# Nanobody design against a Bradyrhizobium DUF465 domain-containing protein

A helical surface that mixes leucines with acids, arginines and histidines poses an awkward chemical problem: a binder has to cover the greasy side chains while leaving their polar neighbours either a partner or access to water. The site considered here, on a DUF465 domain-containing protein from Bradyrhizobium, is such a surface, and the binder is a nanobody (VHH).

Target sequence: MDRTMFQQHLAMAERHVALSEKHLLKQEALIAELDRDGHDTADAVELLATMRATQRLHLQDRDRLLTELER

Starting nanobody: EVQLVESGGGLVQPGRSLTLSCAASGFTVSSYPMGWYRQAPGKQRELVAAISRFATDYADSVKGRFTISRDNAKNSIYLQMNSLRPEDTALYYCARIDISASGYVKIYWGQGTQVTVSS

Folding the sequences together gives this model.
């Protein structure tokens, strides 16, 4: 992967990290609202787990790309 | 058309190993986050392992025992399952995990392959 491609992938990873943070906060608030109102939360909790795993992947991708750009 | 075809499930004894395969078509597996989910009878479906361009992630319950991998030449992902336990019994789904520009998550599911761990 050349330097330009690393820079493009890094920009994408940074966007995904930022978007994930916002959507995680919204999802956590939705679960709290559903629970407070006595509604089932199982589907929302499943989605939250996926969103958290995806954010961890995006953070690791960003960190790997930063390391490659230093070389 | 996105297609995901799982294979490799079966009946195995506790402590044994099994490899699941997922052949993808209609897209390139290296271009999207991919994962394995499982659903045991009477339980909620859970994400087991996920893979991105450079990274992998695992549920705590399988960490150290399961390994997700990708073969770009075969356009496939795999789940190596070692030290299998009865609680690993479930229908296992291959998935492509899309995050839209607006942040919505859409998941494309395969049909599933059954894994049964029993004495």
């Amino acid at each position: 992967m050349d330097r330009t491609m690393f820079q493009q992938h890094l920009a994408m990873a940074e966007r995904h990290v930022a978007l994930s943070e916002k959507h995680l906060l919204k999802q956590e608030a939705l679960i709290a609202e559903l629970d407070r109102d006595g509604h089932d939360t199982a589907d929302a909790v499943e989605l939250l787990a996926t969103m958290r795993a995806t954010q961890r992947l995006h953070l690791q991708d960003r960190d790997r790309l930063l390391t490659e750009l230093e070389r | 058309e996105v297609q995901l075809v799982e294979s490799g499930g079966g009946l195995v004894q506790p402590g044994r190993s099994l490899t699941l395969s997922c052949a993808a078509s209609g897209f390139t597996v290296s271009s999207y986050p991919m994962g394995w989910y499982r659903q045991a009878p009477g339980k909620q479906r859970e994400l087991v392992a996920a893979i991105s361009r450079f990274a992998t992630d695992y549920a705590d319950s399988v960490k150290g025992r399961f390994t997700i991998s990708r073969d770009n030449a075969k356009n496939s992902i795999y789940l190596q399952m070692n030290s299998l336990r009865p609680e690993d019994t479930a229908l296992y789904y291959c998935a492509r995990i899309d995050i839209s520009a607006s942040g919505y998550v859409k998941i494309y599911w395969g049909q599933g392959t059954q894994v049964t761990v029993s004495s």

All structures and binding changes described are computational predictions, not observations. Residues are numbered sequentially along each chain, not by an antibody scheme. Each variant is made from, and compared with, the template, meaning the best design so far.

## CDR2 and the helix around target Leu57

The first variant changes binder alanine 55 to glycine, removing a methyl group that rests against target Leu57 and Gln60. The mutation is predicted to weaken binding greatly. No reliable complex emerges, so there are no new contacts to explain the loss.

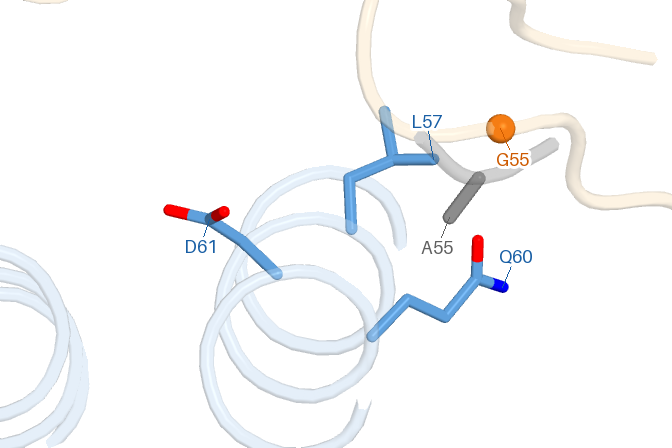
Binder alanine 55 to glycine, with the old side chain in gray, the new residue in orange and target Leu57, Gln60 and Asp61 in blue. The close-ups each come from a single predicted structure, whose polar contacts are dashed; the text counts only contacts that most of the models share.

Next door, threonine 56 to tyrosine replaces a residue that only grazes target Leu57 and Gln60. This variant is expected to be a much weaker binder. Its position on the target is uncertain, and the threonine's faint contacts do not account for so large an effect.

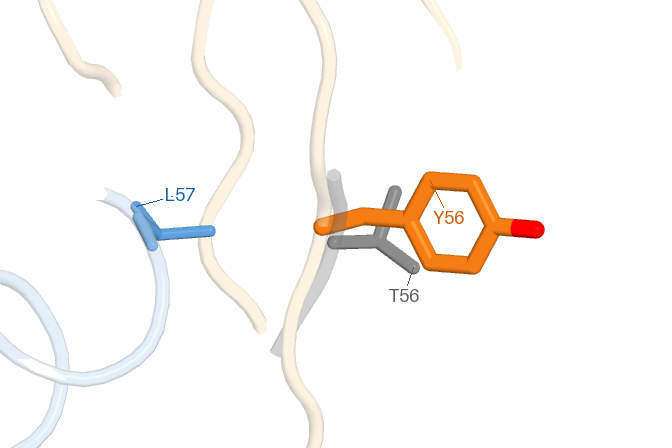
Binder threonine 56 to tyrosine, beside target Leu57.

Isoleucine 51 to tyrosine puts an aromatic ring where the binder hardly reaches target Leu57. The prediction is strongly deleterious, with no dependable binding mode. This position usually faces into a nanobody's fold, so the ring may disturb the support beneath CDR2.

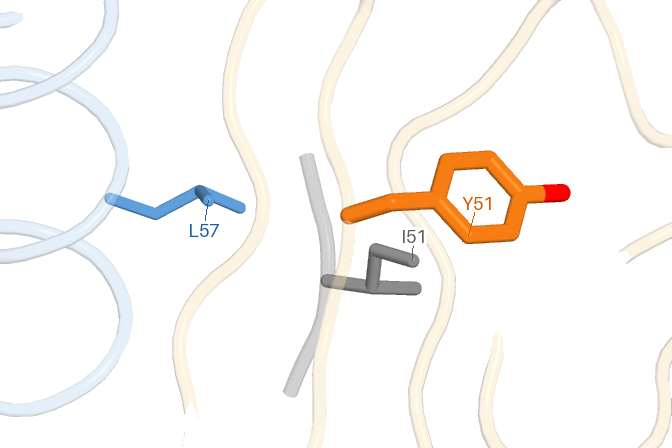
Binder isoleucine 51 to tyrosine, near target Leu57.

Alanine 55 to leucine enlarges the side chain lying against target Leu57 and Gln60. It is expected to hurt badly. The complex cannot be modelled with confidence, though one possibility is that a branched side chain sits poorly between this turn and the helix.

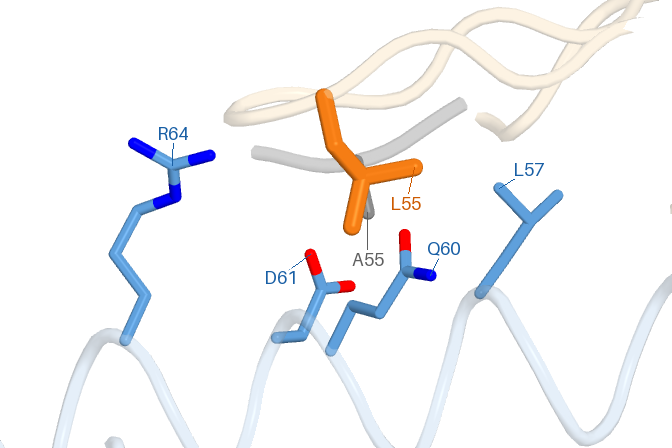
Binder alanine 55 to leucine, with target Leu57, Gln60, Asp61 and Arg64.

Arginine 53 to asparagine shortens a side chain that lies against target Met1 and His9. Binding is predicted to weaken. Asn53 only brushes target His9 and Asp61, which suggests that it lacks the reach to replace the arginine's packing.

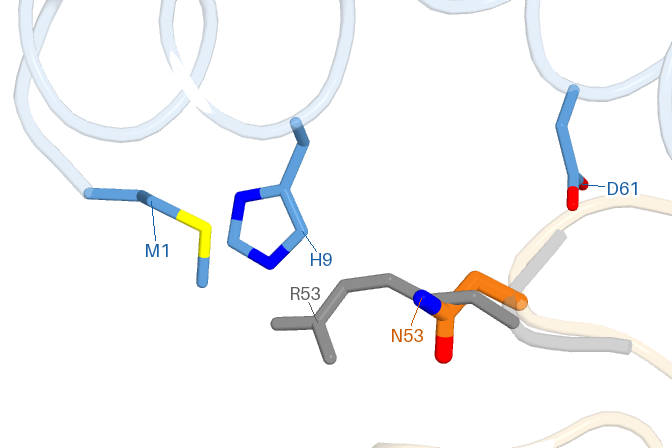
Binder arginine 53 to asparagine, with target Met1, His9 and Asp61.

## The base of CDR2 and the CDR3 contacts

One variant combines isoleucine 51 to leucine, serine 52 to threonine and alanine 101 to tyrosine. In the template, Ser52 sits against target Leu57 and hydrogen-bonds to Asp61, while binder Ile51 and Ala101 skim target Leu57 and Leu19, respectively. The set is predicted to be very harmful and gives no trustworthy structure. An extra methyl at position 52 could crowd the hydrogen bond, but any of the mutations might be responsible.

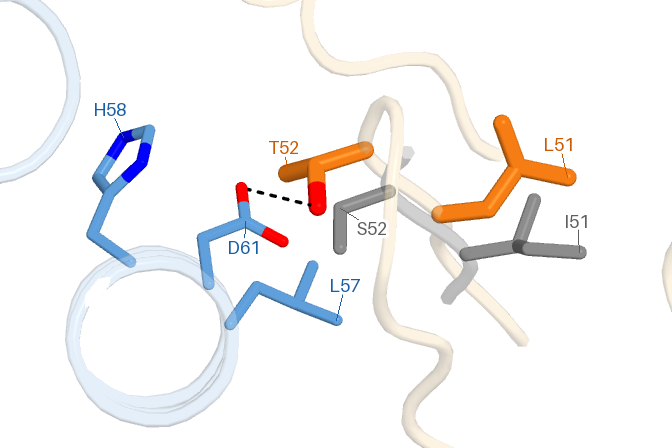
Binder serine 52 to threonine and isoleucine 51 to leucine, with target Leu57, His58 and Asp61.

Another makes alanine 55 to valine, valine 105 to glutamate and isoleucine 107 to threonine. Beforehand, Ala55 meets target Leu57 and Gln60, Val105 covers target Leu47, and Ile107 lightly touches target Thr50. A far weaker binder is expected, and its placement is unresolved. A carboxylate against a leucine is a plausible cost, although it cannot be separated from the other changes.

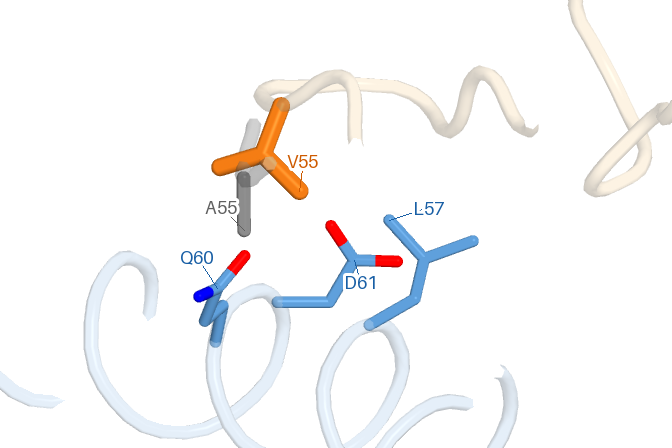
Binder alanine 55 to valine, with target Leu57, Gln60 and Asp61.

Isoleucine 51 to lysine introduces a charge at a position in marginal contact with target Leu57. This is expected to hurt. The lysine's contact is just as marginal; elsewhere, binder Arg45 gains a backbone hydrogen bond with target Glu46, and binder Asp57 leaves target Ala53. As with tyrosine here, the cost may lie in how the loop is supported. The starting design remains the template.

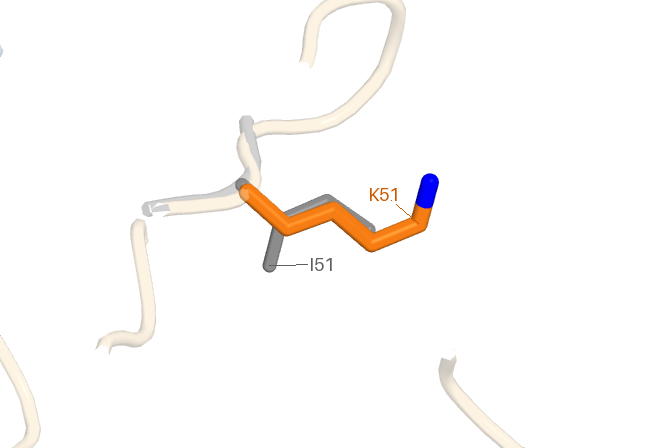
Binder isoleucine 51 to lysine, with no target residue close enough to be drawn.

## The CDR2 tip and neighbouring CDR1

Phenylalanine 54 to lysine replaces a residue that lies across target Asp61, Arg64 and Leu65 and makes a backbone hydrogen bond to Asp61. The mutation is predicted to strengthen binding, and the variant becomes the template.

Lys54 rests against target Arg64, bringing like charges together, so its own contacts do not explain the gain. Backbone hydrogen bonds appear from binder Thr56 to target Gln60 and from binder Ala101 and Gly103 to target His23. Meanwhile, binder Ser52 and Ser102 lose their bonds to target Asp61 and His23, respectively. The benefit may come from a broader reseating of the loops.

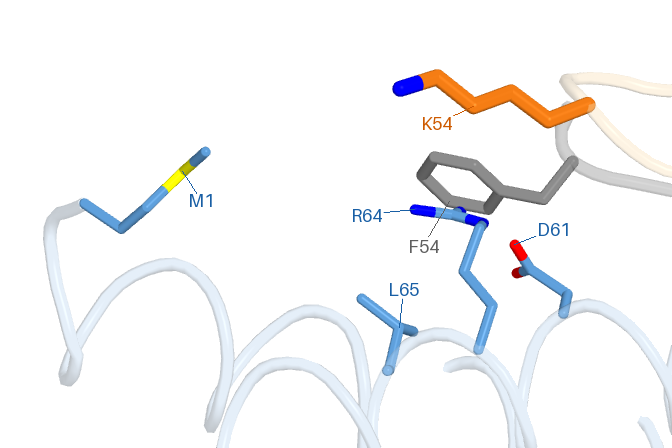
Binder phenylalanine 54 to lysine, with target Met1, Asp61, Arg64 and Leu65.

The next variant brings together proline 33 to isoleucine, lysine 54 to phenylalanine and threonine 56 to tyrosine. Pro33, in CDR1, has no consistent target contact, Lys54 adjoins target Arg64, and Thr56 has its backbone bond to target Gln60. The combination is predicted to be beneficial and is carried forward.

Ile33 now packs against target Thr54 and Leu57, Phe54 recovers its original contacts, and Tyr56 only skims target Leu57 and Gln60. Binder Gln44 and Ser52 gain hydrogen bonds to target Asp43 and Asp61, respectively, while binder Ala55 slips off Leu57. New hydrophobic packing from CDR1 is an attractive explanation, but this variant does not isolate it. Tyr56, very costly alone in the earlier prediction, is accommodated in this company.

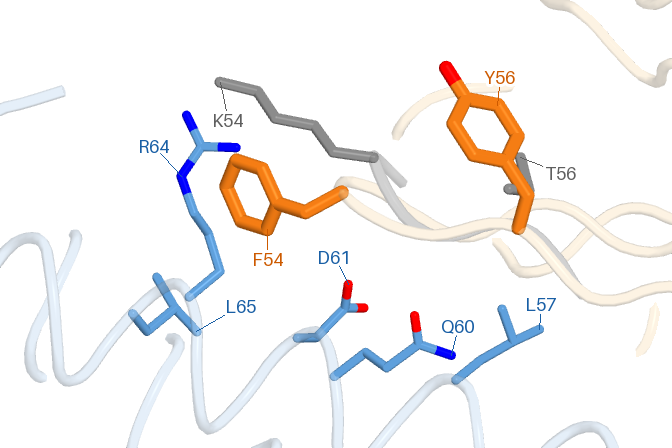
Binder lysine 54 to phenylalanine and threonine 56 to tyrosine, with target Leu57, Gln60, Asp61, Arg64 and Leu65.

## The helix face from target Thr50 to Arg64

In CDR3, isoleucine 97 to glutamine alters a side chain nestled against target Thr50. Binding is predicted to weaken sharply, and no convincing complex is obtained. An amide may pay for shedding water here without finding a hydrogen-bond partner.

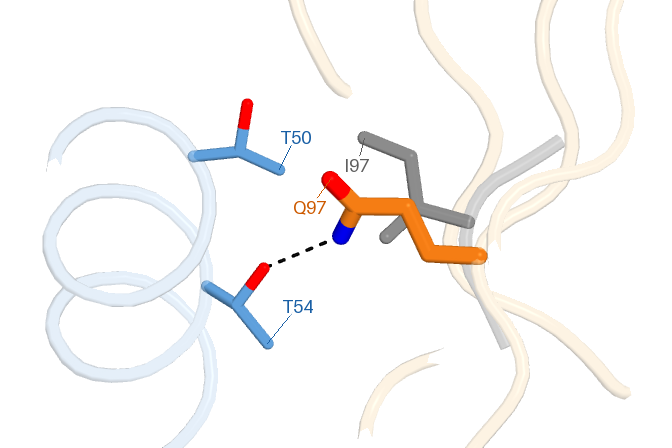
Binder isoleucine 97 to glutamine, with target Thr50 and Thr54.

Isoleucine 33 to phenylalanine enlarges the residue covering target Thr54 and Leu57. The result is expected to be a much weaker binder. Phe33 keeps those contacts and adds target His58, so lost packing is not the evident cause. The rigid ring may be too bulky for the surfaces to settle together.

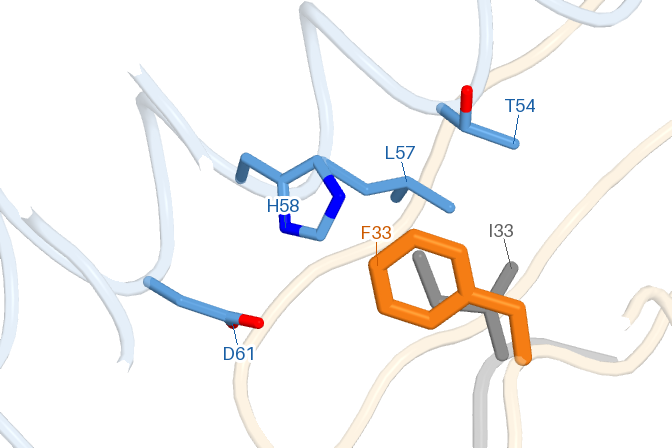
Binder isoleucine 33 to phenylalanine, with target Thr54, Leu57, His58 and Asp61.

Alanine 55 to tyrosine, alanine 101 to methionine and serine 102 to leucine all add bulk. In the template, Ala55 leans on target Gln60, while Ala101 and Ser102 graze target Leu19 and His23, respectively. Together they are predicted to be neutral, and the template is unchanged.

Tyr55 spreads over target Gln60, Asp61 and Arg64, Met101 brushes target Arg15 and Leu19, and Leu102 makes a backbone hydrogen bond to target His23. Binder Ile33 also reaches target His58, and binder Arg53 gains a backbone bond with target Asp61. These gains may be offset as binder Glu46 approaches the like-charged target Glu46 and binder Asp57 leaves target Ala53.

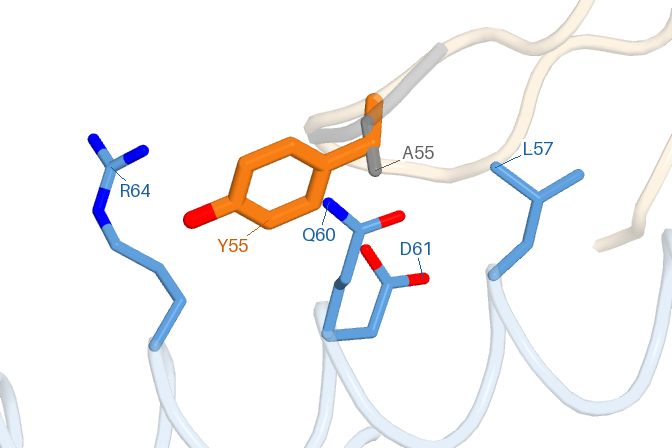
Binder alanine 55 to tyrosine, with target Leu57, Gln60, Asp61 and Arg64.

Isoleucine 33 to glutamate swaps the hydrocarbon over target Thr54 and Leu57 for an acid. This is predicted to be highly deleterious. Glu33 instead touches and hydrogen-bonds to target His58, apparently a poor exchange for the nonpolar packing.

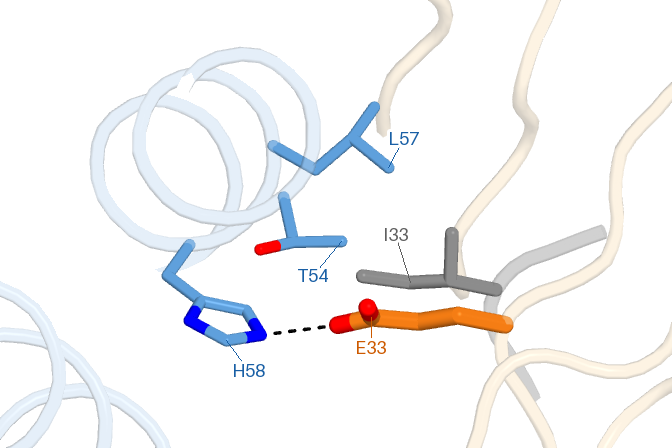
Binder isoleucine 33 to glutamate, with target Thr54, Leu57 and His58.

A further variant carries isoleucine 33 to valine, phenylalanine 54 to isoleucine and tyrosine 56 to phenylalanine. Ile33 starts on target Thr54 and Leu57, Phe54 on target Asp61, Arg64 and Leu65, and Tyr56 just within reach of target Leu57 and Gln60. The set is expected to hurt.

Ile54 retains the phenylalanine's contacts and adds a backbone bond with target Arg64, Phe56 forms one with target Gln60, and binder Ala55 regains target Leu57. Val33, however, scarcely reaches target Thr54, Leu57 and His58. Looser packing there is a reasonable suspect, though it is not tested alone.

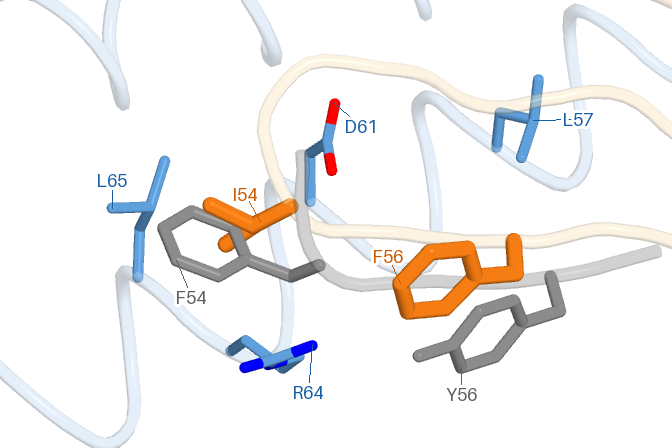
Binder phenylalanine 54 to isoleucine and tyrosine 56 to phenylalanine, with target Leu57, Asp61, Arg64 and Leu65.

## The CDR2 turn beside target Gln60 and Asp61

Alanine 55 to glycine is now made in the template containing Ile33 and Tyr56, where the alanine packs only against target Gln60. The mutation is predicted to be helpful, and Gly55 joins the template. It forms a backbone hydrogen bond to target Asp61, perhaps because glycine lets the turn approach more closely or adopt angles that alanine disfavors. The same mutation is predicted to be very harmful in the starting design, so its value depends on context. Possibly the methyl becomes dispensable once Ile33 covers target Leu57.

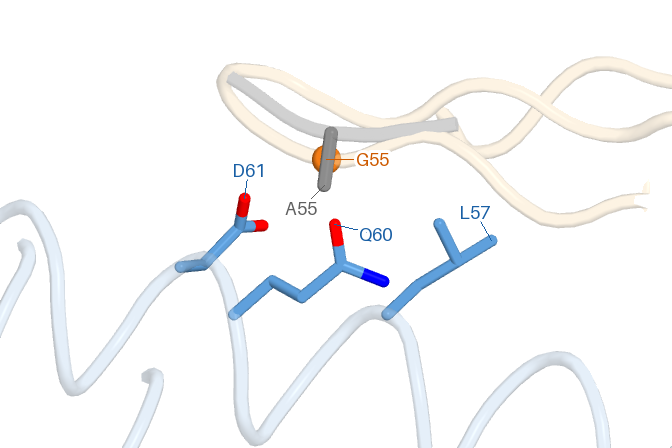
Binder alanine 55 to glycine, with target Leu57, Gln60 and Asp61.

Tyrosine 56 to leucine changes a residue that, in this template, makes a backbone hydrogen bond to target Gln60. The swap is predicted to be harmless but brings no clear gain, so Tyr56 stays. Leu56 keeps the same bond, consistent with a contact that needs no aromatic ring.

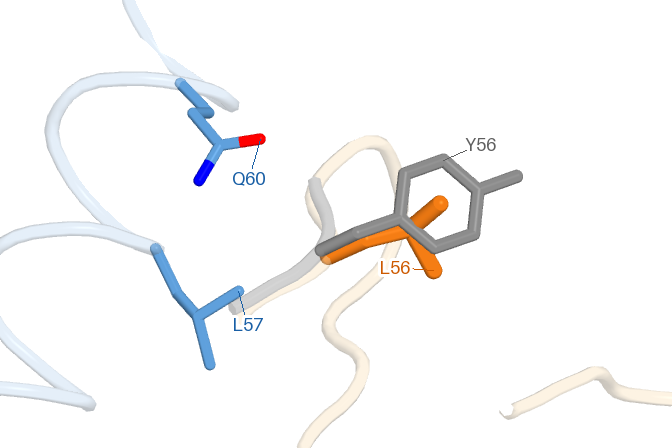
Binder tyrosine 56 to leucine, with target Leu57 and Gln60.

Phenylalanine 54 to glycine, aspartate 57 to alanine and serine 102 to glycine all trim side chains. Phe54 covers target Asp61, Arg64 and Leu65; binder Asp57 meets target Ala53 and Leu57 and forms a salt bridge with Arg56; and Ser102 grazes target His23. A large loss of binding is predicted.

Gly54 only brushes target Gln60 and Arg64. Ala57 keeps the packing without the salt bridge, and Gly102 gains a backbone bond to target His23. Binder Ser52 and Gly55 both lose their bonds to target Asp61. CDR2 appears to lose much of its grip, although the blame cannot be apportioned.

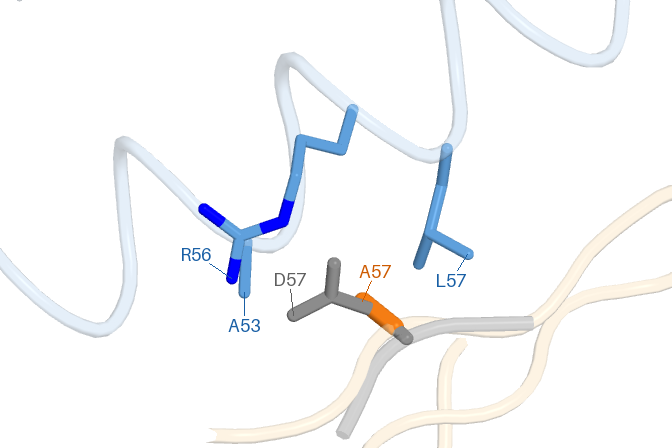
Binder aspartate 57 to alanine, with target Ala53, Arg56 and Leu57.

Phenylalanine 54 to arginine, glycine 55 to valine and tyrosine 56 to threonine rewrite the turn. In the template, Phe54 and Gly55 make backbone bonds to target Asp61, Tyr56 makes one to target Gln60, and the Phe54 ring covers target Asp61, Arg64 and Leu65. This variant is expected to be a far weaker binder.

Arg54 lies against the like-charged target Arg64, Val55 meets target Leu57 and Gln60, and Thr56 keeps its backbone bond. Binder Arg53 gains a salt bridge to target Asp61, and binder Asp57 packs against target Arg56. However, binder Ile33 comes off Leu57, and Ser52 and the turn lose their bonds to Asp61. Since lysine at position 54 is predicted to help in the starting design, repulsion alone is a doubtful explanation; a displaced turn may contribute.

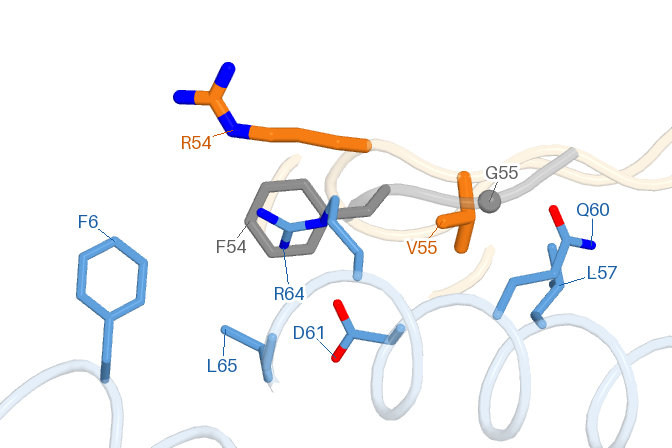
Binder phenylalanine 54 to arginine and glycine 55 to valine, with target Phe6, Leu57, Gln60, Asp61, Arg64 and Leu65.

## The whole interface

The best design overall differs from the start by proline 33 to isoleucine, alanine 55 to glycine and threonine 56 to tyrosine. It is expected to be a much stronger binder than the starting nanobody, and its interface is modelled with confidence.

Final nanobody: EVQLVESGGGLVQPGRSLTLSCAASGFTVSSYIMGWYRQAPGKQRELVAAISRFGYDYADSVKGRFTISRDNAKNSIYLQMNSLRPEDTALYYCARIDISASGYVKIYWGQGTQVTVSS

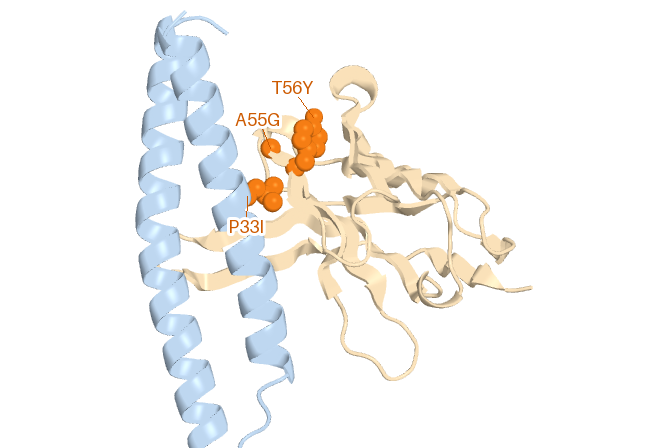
The whole final complex, with the target in pale blue, the binder in pale orange and the side chains that differ from the start as orange spheres.

The predictions favor aliphatic side chains along the target's helical face, where binder Ile33, Ile97, Ile99 and Val105 together cover target Leu47, Thr50, Met51, Thr54 and Leu57. Around this strip, framework Tyr37 and Gln44 hydrogen-bond to target Thr50 and Asp43, and binder Ala101 and Gly103 make backbone bonds to target His23.

In CDR2, they favor a turn that engages target Asp61 through Ser52 and the backbone at positions 54 and 55, with glycine preferred at 55 once Ile33 and Tyr56 are present. The favored loop also keeps a long Arg53 against target His9 and an acidic Asp57 opposite target Arg56. Phenylalanine serves at position 54, although lysine is preferred in the starting context, and position 56 accepts tyrosine or leucine in the final one.

The predictions argue against phenylalanine or glutamate at position 33, glutamine at 97, replacing Ile51, and leucine or possibly valine at 55. Added contacts alone are a poor guide to predicted binding, and a CDR2 mutation needs reassessing whenever its neighbours change.